The target is glycoside hydrolase family protein 32 from Enterobacteriaceae.

Target sequence: MAVSTLNNQQTTMVDNCEAMEVNLRWDCARSSAEQYGLRFGDGLRIYVDAQLQRLVLERHYPQYGLCGTRSVPLTAGADLNLRIFFDSSSVEVFVNDGEACLSSRIYPQAPHRELALFAWSGSAALTEAGAWQLE

Starting antibody Fv, numbered sequentially along each chain: VH: EVQLVQSGAEVKKPGSSVKVSCKASGGTFDEALISWVRQAPGQGLEWMGGIFPIDGVTNYAQKFQGRVTITADESTSTAYMELSSLRSEDTAVYYCARQPLSPYESGSWGQGTLVTVSS VL: NFMLTQPHSVSESPGKTVTISCTRSSGSVGDHFYYWYQQRPGSAPTTVIYRNTNRPSGVPDRFSGSIDSSSNSASLTISGLKTEDEADYYCQSLDSSTRSWVFGGGTKLTVL

A model of the two together, with the target as the first chain:
Amino acid sequence: MAVSTLNNQQTTMVDNCEAMEVNLRWDCARSSAEQYGLRFGDGLRIYVDAQLQRLVLERHYPQYGLCGTRSVPLTAGADLNLRIFFDSSSVEVFVNDGEACLSSRIYPQAPHRELALFAWSGSAALTEAGAWQLE
Amino acid sequence: EVQLVQSGAEVKKPGSSVKVSCKASGGTFDEALISWVRQAPGQGLEWMGGIFPIDGVTNYAQKFQGRVTITADESTSTAYMELSSLRSEDTAVYYCARQPLSPYESGSWGQGTLVTVSS
Amino acid sequence: NFMLTQPHSVSESPGKTVTISCTRSSGSVGDHFYYWYQQRPGSAPTTVIYRNTNRPSGVPDRFSGSIDSSSNSASLTISGLKTEDEADYYCQSLDSSTRSWVFGGGTKLTVL
């Protein structure tokens, strides 16, 4: 699944993400959006925050008391390469070939296991995008 | 709710330096941007720079590059702003502000620290 | 680089509605997030709107934020004005080219 540019929009990448690897490459130098990245269901986002200059893993599962963020700094102007592994209850994010890692528990209890790419308040350049089922 | 408490007012001579502290309590200190914003008498707000305390990453406004140093001490939940080579036009109230990573939290502001630069 | 321009002052009667504009000098207003801060005399600023339209806990729903593409402006609207709303109001956005925060010049709201 290749996506070249997102402008103030959200688009579905995968309708139902179970056990999957997702590979994304963002051209941050060509991206102007204040937030851009990947959403999993209603409770998880993995995104660039341009105001804070960080890659953010955000959890919002208030019904289970699981809310919060983790982040790593971004290198200005550098491509952002993400390898993201989902299973039924967790996600792991490997940043730039493992220079950093973020992980979280996820709650896909509702039918909301959609993976969607997004860019808000600007545009985002996505130079590679792929998703593969894991067995 | 995170509360920010700043150090007290200071009177400084031109050419000296000032170091203002900002102590956080009641929440997470290190997973947020701690910014410094100043306001000269009768003027608007001016961003100076900020730090992520969790890894010490800083960013400075171009106007203040070379004169401002922002640091944080995670063990005491305290951020610091040091402004060197003070001039009379640096007379202002200096605020710290916390912008959390979570989009479900608003930020908070310290009470401000008046720095007066006079000869 | 861009500027955010606000009116220097606005006034309106209690119970009425006021809108404070924040006009962006270059680039599309819709491509960025906007924040609004209230500063009462002698006090530190407080956030009343973040990321265009969101209200922090404790901010009354009579405060709202919006984006107007035709005027290239963000706006803060305060309905049902109260005397306690008398304050200075600042908008803010990110300048991504310099990684700097940009504040508008501020608007003094008088409630007559």
């Amino acid at each position: 699944m290749a996506v070249s540019t997102l402008n103030n929009q959200q688009t579905t990448m995968v309708d139902n993400c179970e056990a999957m690897e997702v590979n994304l490459r963002w051209d941050c130098a060509r991206s102007s959006a204040e937030q851009y990245g990947l959403r999993f269901g209603d409770g998880l986002r993995i995104y660039v925050d341009a105001q804070l200059q960080r890659l953010v893993l955000e959890r919002h599962y208030p019904q289970y008391g699981l809310c919060g963020t983790r982040s790593v700094p971004l290198t200005a102007g550098a491509d952002l390469n993400l390898r993201i592994f989902f299973d039924s209850s967790s996600v792991e994010v490997f940043v730039n070939d493992g220079e950093a890692c973020l992980s979280s528990r996820i709650y896909p209890q509702a039918p909301h296991r959609e993976l969607a790419l997004f860019a808000w308040s600007g545009s985002a350049a996505l130079t590679e995008a792929g998703a593969w089922q894991l067995e | 709710e995170v509360q920010l408490v700043q150090s007290g007012a200071e009177v400084k001579k031109p050419g000296s330096s000032v170091k203002v502290s900002c102590k956080a309590s009641g929440g997470t200190f290190d997973e947020a941007l701690i910014s410094w914003v100043r306001q000269a008498p009768g003027q608007g707000l001016e961003w100076m720079g900020g730090i992520f305390p969790i890894d010490g990453v800083t960013n400075y406004a171009q106007k203040f590059q070379g004169r401002v140093t922002i640091t944080a001490d995670e063990s005491t939940s305290t951020a610091y702003m040091e402004l060197s080579s003070l001039r009379s036009e640096d007379t202002a109230v200096y605020y710290c502000a916390r912008q959390p990573l979570s989009p479900y939290e608003s930020g908070s502001w310290g009470q401000g620290t008046l720095v007066t630069v006079s000869s | 680089n861009f500027m955010l321009t606000q009116p220097h002052s606005v006034s309106e009667s209690p119970g009425k509605t006021v809108t404070i504009s924040c006009t962006r000098s270059s680039g599309s207003v819709g491509d960025h997030f906007y924040y609004w801060y209230q500063q009462r005399p002698g006090s530190a600023p407080t956030t009343v709107i973040y990321r265009n339209t969101n209200r922090p806990s404790g901010v009354p729903d009579r405060f709202s934020g919006s984006i107007d593409s035709s005027s290239n402006s963000a706006s803060l609207t305060i309905s049902g004005l109260k005397t306690e709303d008398e304050a200075d109001y600042y908008c803010q956005s990110l300048d991504s080219s310099t990684r700097s925060w940009v504040f508008g010049g501020g608007t003094k709201l008088t409630v007559l």

All structures and binding outcomes here are computed predictions, and none has been measured experimentally.

## Candidate 1

Heavy-chain L101S/Y104H replaces a leucine resting against target L52, T69 and S71 and a tyrosine lying against target E58 and H60. The candidate comes out far behind the starting design in the prediction. It has no reliable bound position, possibly because the smaller, polar side chains give up necessary packing.

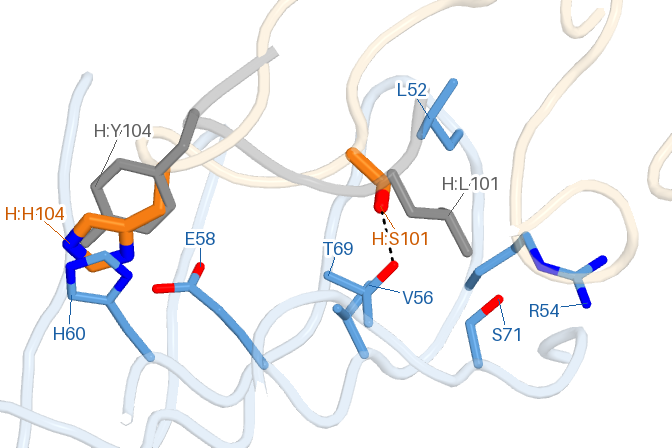
Heavy-chain L101S/Y104H near target L52, E58, H60, T69 and S71, with old side chains gray, new ones orange and target residues blue. Each close-up shows one of several predicted models, with close polar atoms joined by dashes; only those that persist from model to model count as bonds in the text.

## Candidate 2

Light-chain T53D/L94H alters a threonine with no consistent target contact and a leucine touching target Q51. The modelled interaction gets stronger, and this becomes the working design. The histidine still meets Q51, while the aspartate finds no lasting partner. Contacts with target E34, D49 and T69 disappear elsewhere, so the contacts leave the gain unexplained.

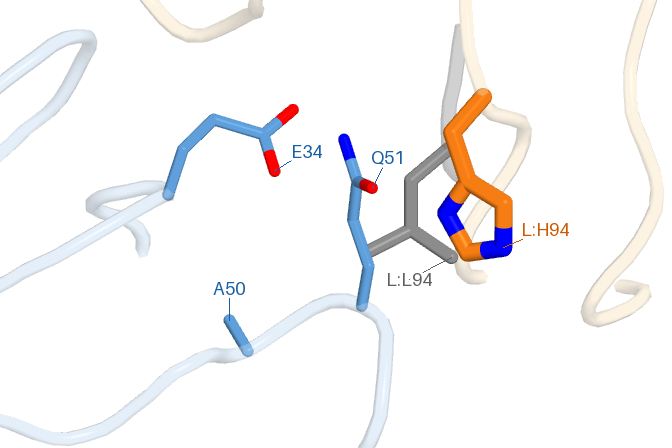
Light-chain L94H beside target E34, A50 and Q51.

## Candidate 3

Heavy-chain D55I/light-chain R99F replaces an aspartate salt-bridged to target R54 and an arginine grazing target Q51, L52 and Q53. The prediction puts the pair far behind the working design. Docking becomes uncertain. Losing the charge partner of R54 is a plausible cause, though neither change is tested alone.

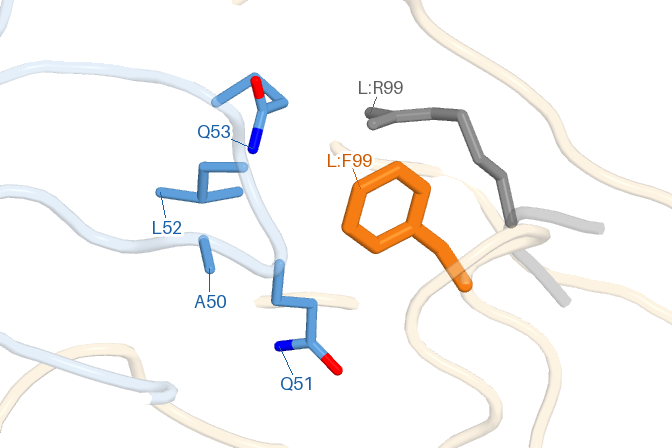
Light-chain R99F with target Q51, L52 and Q53.

## Candidate 4

Light-chain F33Y adds a hydroxyl to a residue that contacts target E34, Q35 and S121 and hydrogen-bonds to E34 through its backbone. The modelled interaction weakens. Tyrosine keeps those contacts and adds a hydrogen bond to Q35, while light-chain R51 regains a salt bridge to target D49. These additions do not explain the loss, although removing water from the hydroxyl may carry a cost.

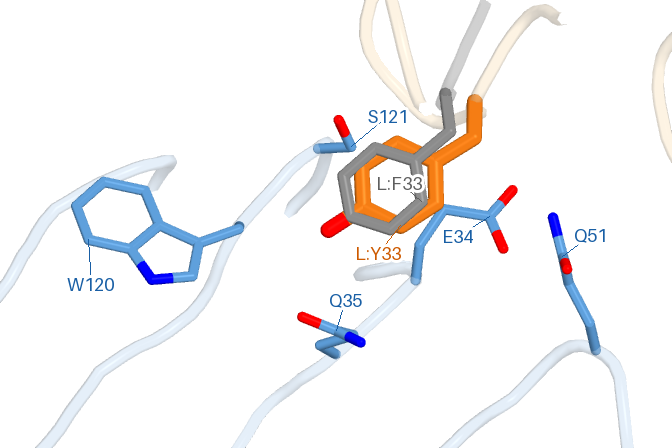
Light-chain F33Y among target E34, Q35, W120 and S121.

## Candidate 5

Heavy-chain S102G/light-chain R51F changes residues that only brush target T69 and Q35, respectively. This candidate falls far behind in the prediction. Both replacements make only faint contact. New hydrogen bonds form elsewhere, but heavy-chain P103 loses its packing against target E58, and light-chain F33 its backbone bond to target E34. Glycine may loosen the heavy-chain CDR3 loop, or the arginine's charge may be missed.

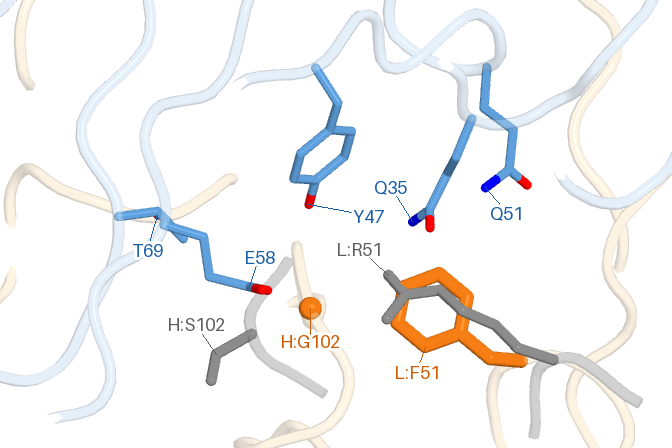
Heavy-chain S102G/light-chain R51F near target Q35, Y47, Q51, E58 and T69.

## Candidate 6

Heavy-chain E31D/light-chain F33Y shortens a glutamate that touches target R70 and hydrogen-bonds to target S71, and again alters the ring beside target E34, Q35 and S121. The result is a weaker modelled interaction. Aspartate merely skims target T69, perhaps too short to reach S71, while tyrosine hydrogen-bonds to target Q35 and Q51. Because F33Y also trails alone, the share due to E31D is unclear.

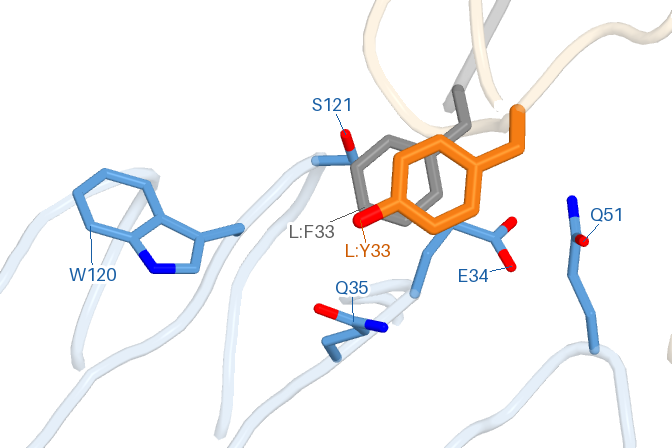
Light-chain F33Y beside target E34, Q35 and Q51.

## Candidate 7

Heavy-chain F52D/light-chain D31G removes a ring seated against target L52 and R54 and an aspartate touching target G122. The modelled interaction gets much weaker. No dependable complex emerges. A charge beside nonpolar L52 may be responsible, but the glycine could also contribute.

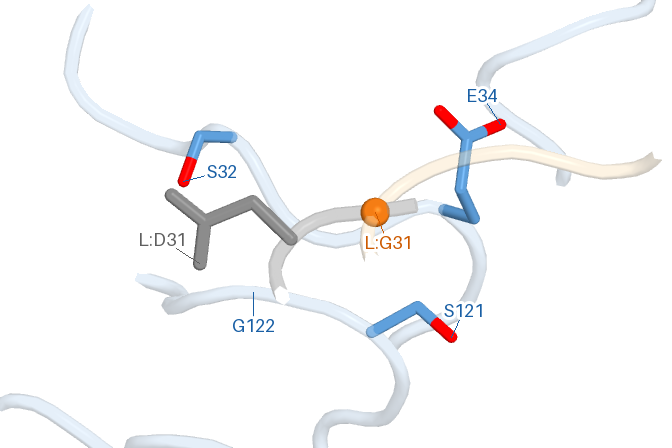
Light-chain D31G near target S32, E34, S121 and G122.

## Candidate 8

Heavy-chain Q99K/light-chain H32A replaces a glutamine in slight contact with target Q51 and a histidine whose backbone hydrogen-bonds to target S121. In the prediction, the pair comes out behind. Lysine only grazes target D49 and Q51, and alanine target E34 and S121. Light-chain D31 and W101 also lose packing against target G122 and Q51, respectively, suggesting a looser fit.

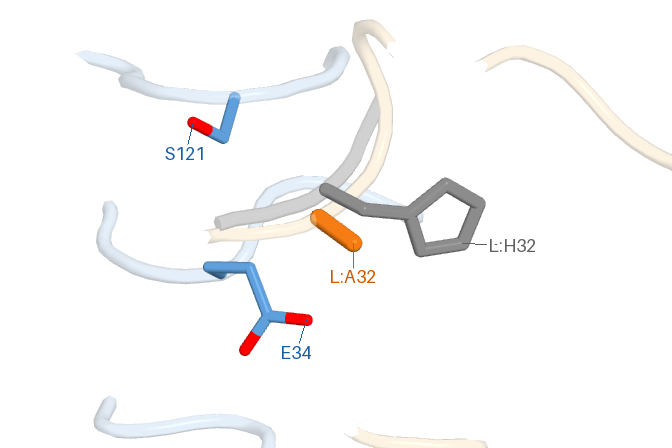
Light-chain H32A with target E34 and S121.

## Candidate 9

Heavy-chain F52R puts arginine in place of the ring contacting target L52 and R54. The candidate lands far behind in the prediction, and the antibody cannot be placed reliably. A positive charge probably suits neither hydrophobic L52 nor the like charge of R54.

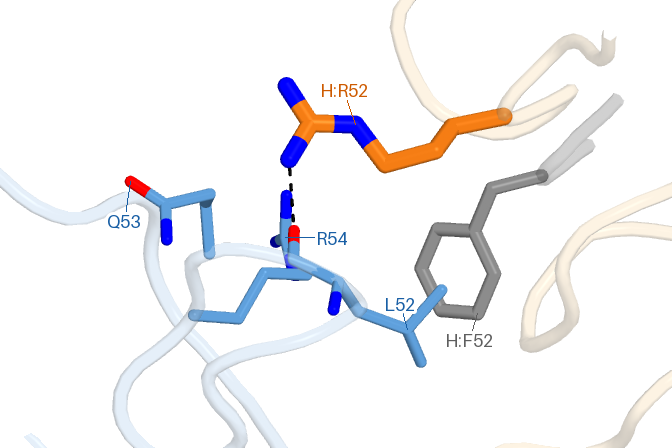
Heavy-chain F52R beside target L52, Q53 and R54.

## Candidate 10

Heavy-chain F52D/light-chain Y35H replaces the same ring at target L52 and R54, along with a tyrosine hydrogen-bonded to target Q51. The modelled interaction weakens sharply, leaving no trustworthy contacts to inspect. All candidates with a charge at heavy-chain position 52 fare poorly, which suggests a nonpolar preference, although Y35H may add to this loss.

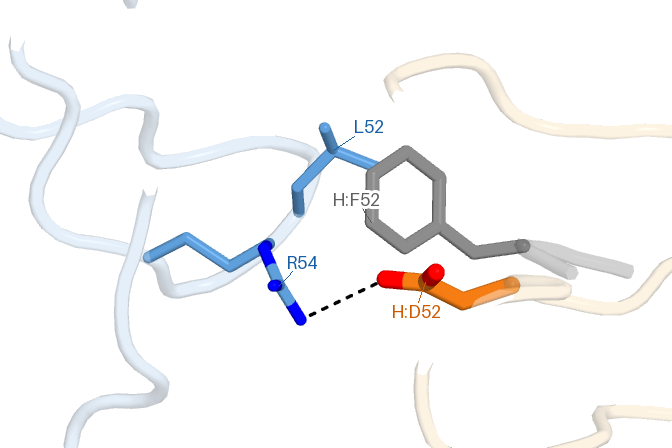
Heavy-chain F52D with target L52 and R54.

## Candidate 11

Heavy-chain P103L exchanges a CDR3 proline resting against target E58 for leucine. It comes out ahead in the prediction and joins the working design. Leucine lies against target Q35 and Y47, and its backbone hydrogen-bonds to E58. Heavy-chain L101 gains a backbone bond to Y47, while heavy-chain S102 and Y104 bond to target E58 and R45, respectively. Removing proline frees a backbone NH and probably lets the loop settle more closely.

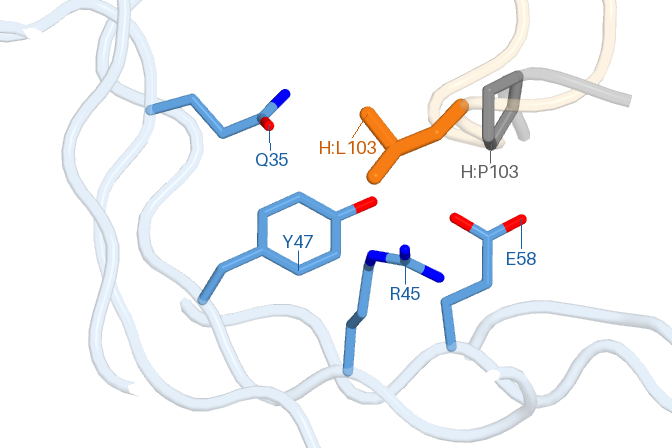
Heavy-chain P103L among target Q35, R45, Y47 and E58.

## Candidate 12

Heavy-chain S102H/light-chain D31H replaces the serine now bonded to target E58 and the aspartate against target G122. The prediction places this candidate far behind. Its binding geometry is unresolved, and either histidine may be too bulky where a small polar residue approaches the target.

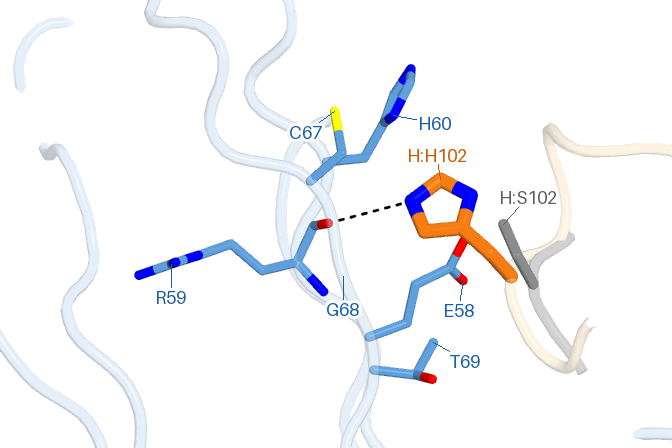
Heavy-chain S102H near target E58, H60 and T69.

## Candidate 13

Heavy-chain F52V/I54V trims the phenylalanine against target L52 and R54 and an isoleucine that scarcely reaches R54. The modelled interaction strengthens, and both changes are carried forward. Heavy-chain V52 keeps the L52 contact, and heavy-chain V54 takes up packing against R54. Heavy-chain L103 also reaches target R45, and light-chain R99 settles against target Q53. Together, the smaller hydrophobic residues may let the antibody sit closer.

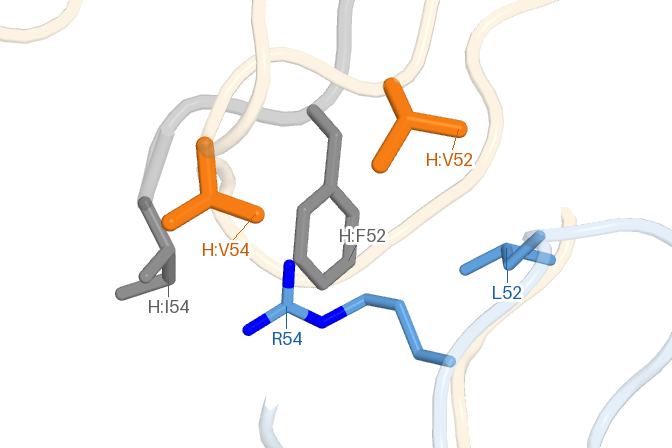
Heavy-chain F52V/I54V beside target L52 and R54.

## Candidate 14

Heavy-chain V54W enlarges the valine lying against target R54. The candidate comes out behind in the prediction. Tryptophan retains that contact, but heavy-chain E31, V52 and L103 lose theirs with target S71, L52 and R45, respectively. The large ring probably pushes the heavy chain out of position.

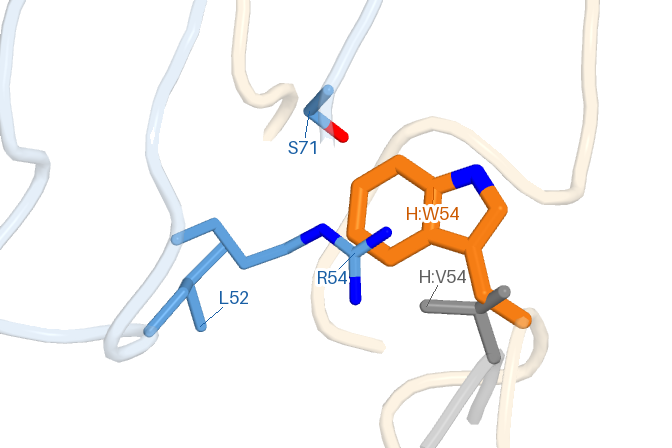
Heavy-chain V54W near target L52, R54 and S71.

## Candidate 15

Light-chain H94R/R99Y replaces a histidine that now hydrogen-bonds to target E34 and touches target Q51, and an arginine against target Q53. The modelled interaction gets weaker. Both new residues contact Q51, with arginine hydrogen-bonding to it and tyrosine to Q53. Losing the E34 bond may outweigh these gains, though the two changes cannot be separated.

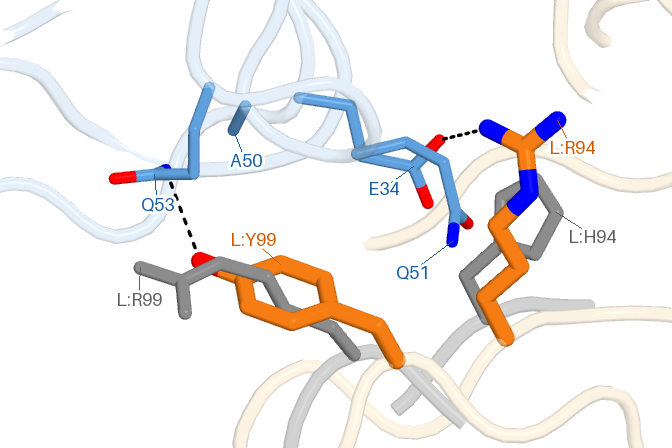
Light-chain H94R/R99Y with target E34, Q51 and Q53.

## Final design and target preferences

Candidate 13 is the best overall and comes out far ahead of the start in the prediction, with a confidently modelled interface. It carries heavy-chain F52V/I54V/P103L and light-chain T53D/L94H.

Final sequence: VH: EVQLVQSGAEVKKPGSSVKVSCKASGGTFDEALISWVRQAPGQGLEWMGGIVPVDGVTNYAQKFQGRVTITADESTSTAYMELSSLRSEDTAVYYCARQPLSLYESGSWGQGTLVTVSS VL: NFMLTQPHSVSESPGKTVTISCTRSSGSVGDHFYYWYQQRPGSAPTTVIYRNDNRPSGVPDRFSGSIDSSSNSASLTISGLKTEDEADYYCQSHDSSTRSWVFGGGTKLTVL

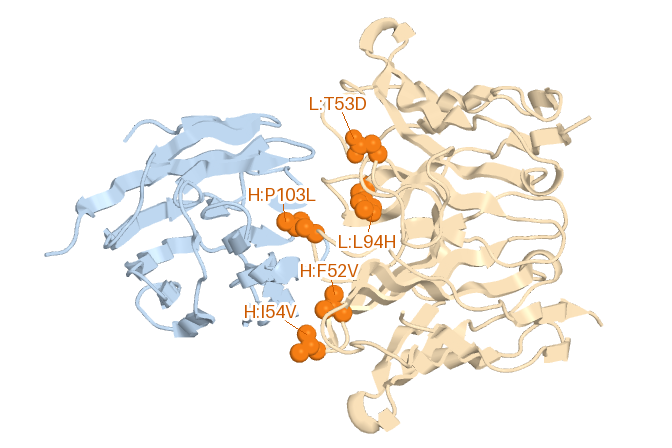
The final complex, with the target pale blue, the binder pale orange and side chains that differ from the start as orange spheres.

Around target L52 and R54, the predictions favor compact hydrophobic residues at heavy-chain 52 and 54, with acidic heavy-chain E31 and D55 pairing with the arginine and heavy-chain L33 and L101 covering the leucine. Across target R45, Y47, E58 and H60, they favor a small hydrogen-bonding residue at heavy-chain 102, leucine at 103 and tyrosine at 104. P103L is the only gain traced to a single change.

On the light chain, the favored arrangement has F33 against target E34, Q35, W120 and S121, histidine at 94 spanning target E34 and Q51, aspartate at 31 beside target G122, and arginine at 99 along target Q53.

The predictions disfavor charge at heavy-chain 52, a bulky ring at heavy-chain 54 and a hydroxyl on light-chain F33. Paired changes also argue, less directly, against removing the heavy-chain D55 salt bridge or replacing heavy-chain L101, S102 and Y104. Extra hydrogen bonds alone do not ensure stronger predicted binding.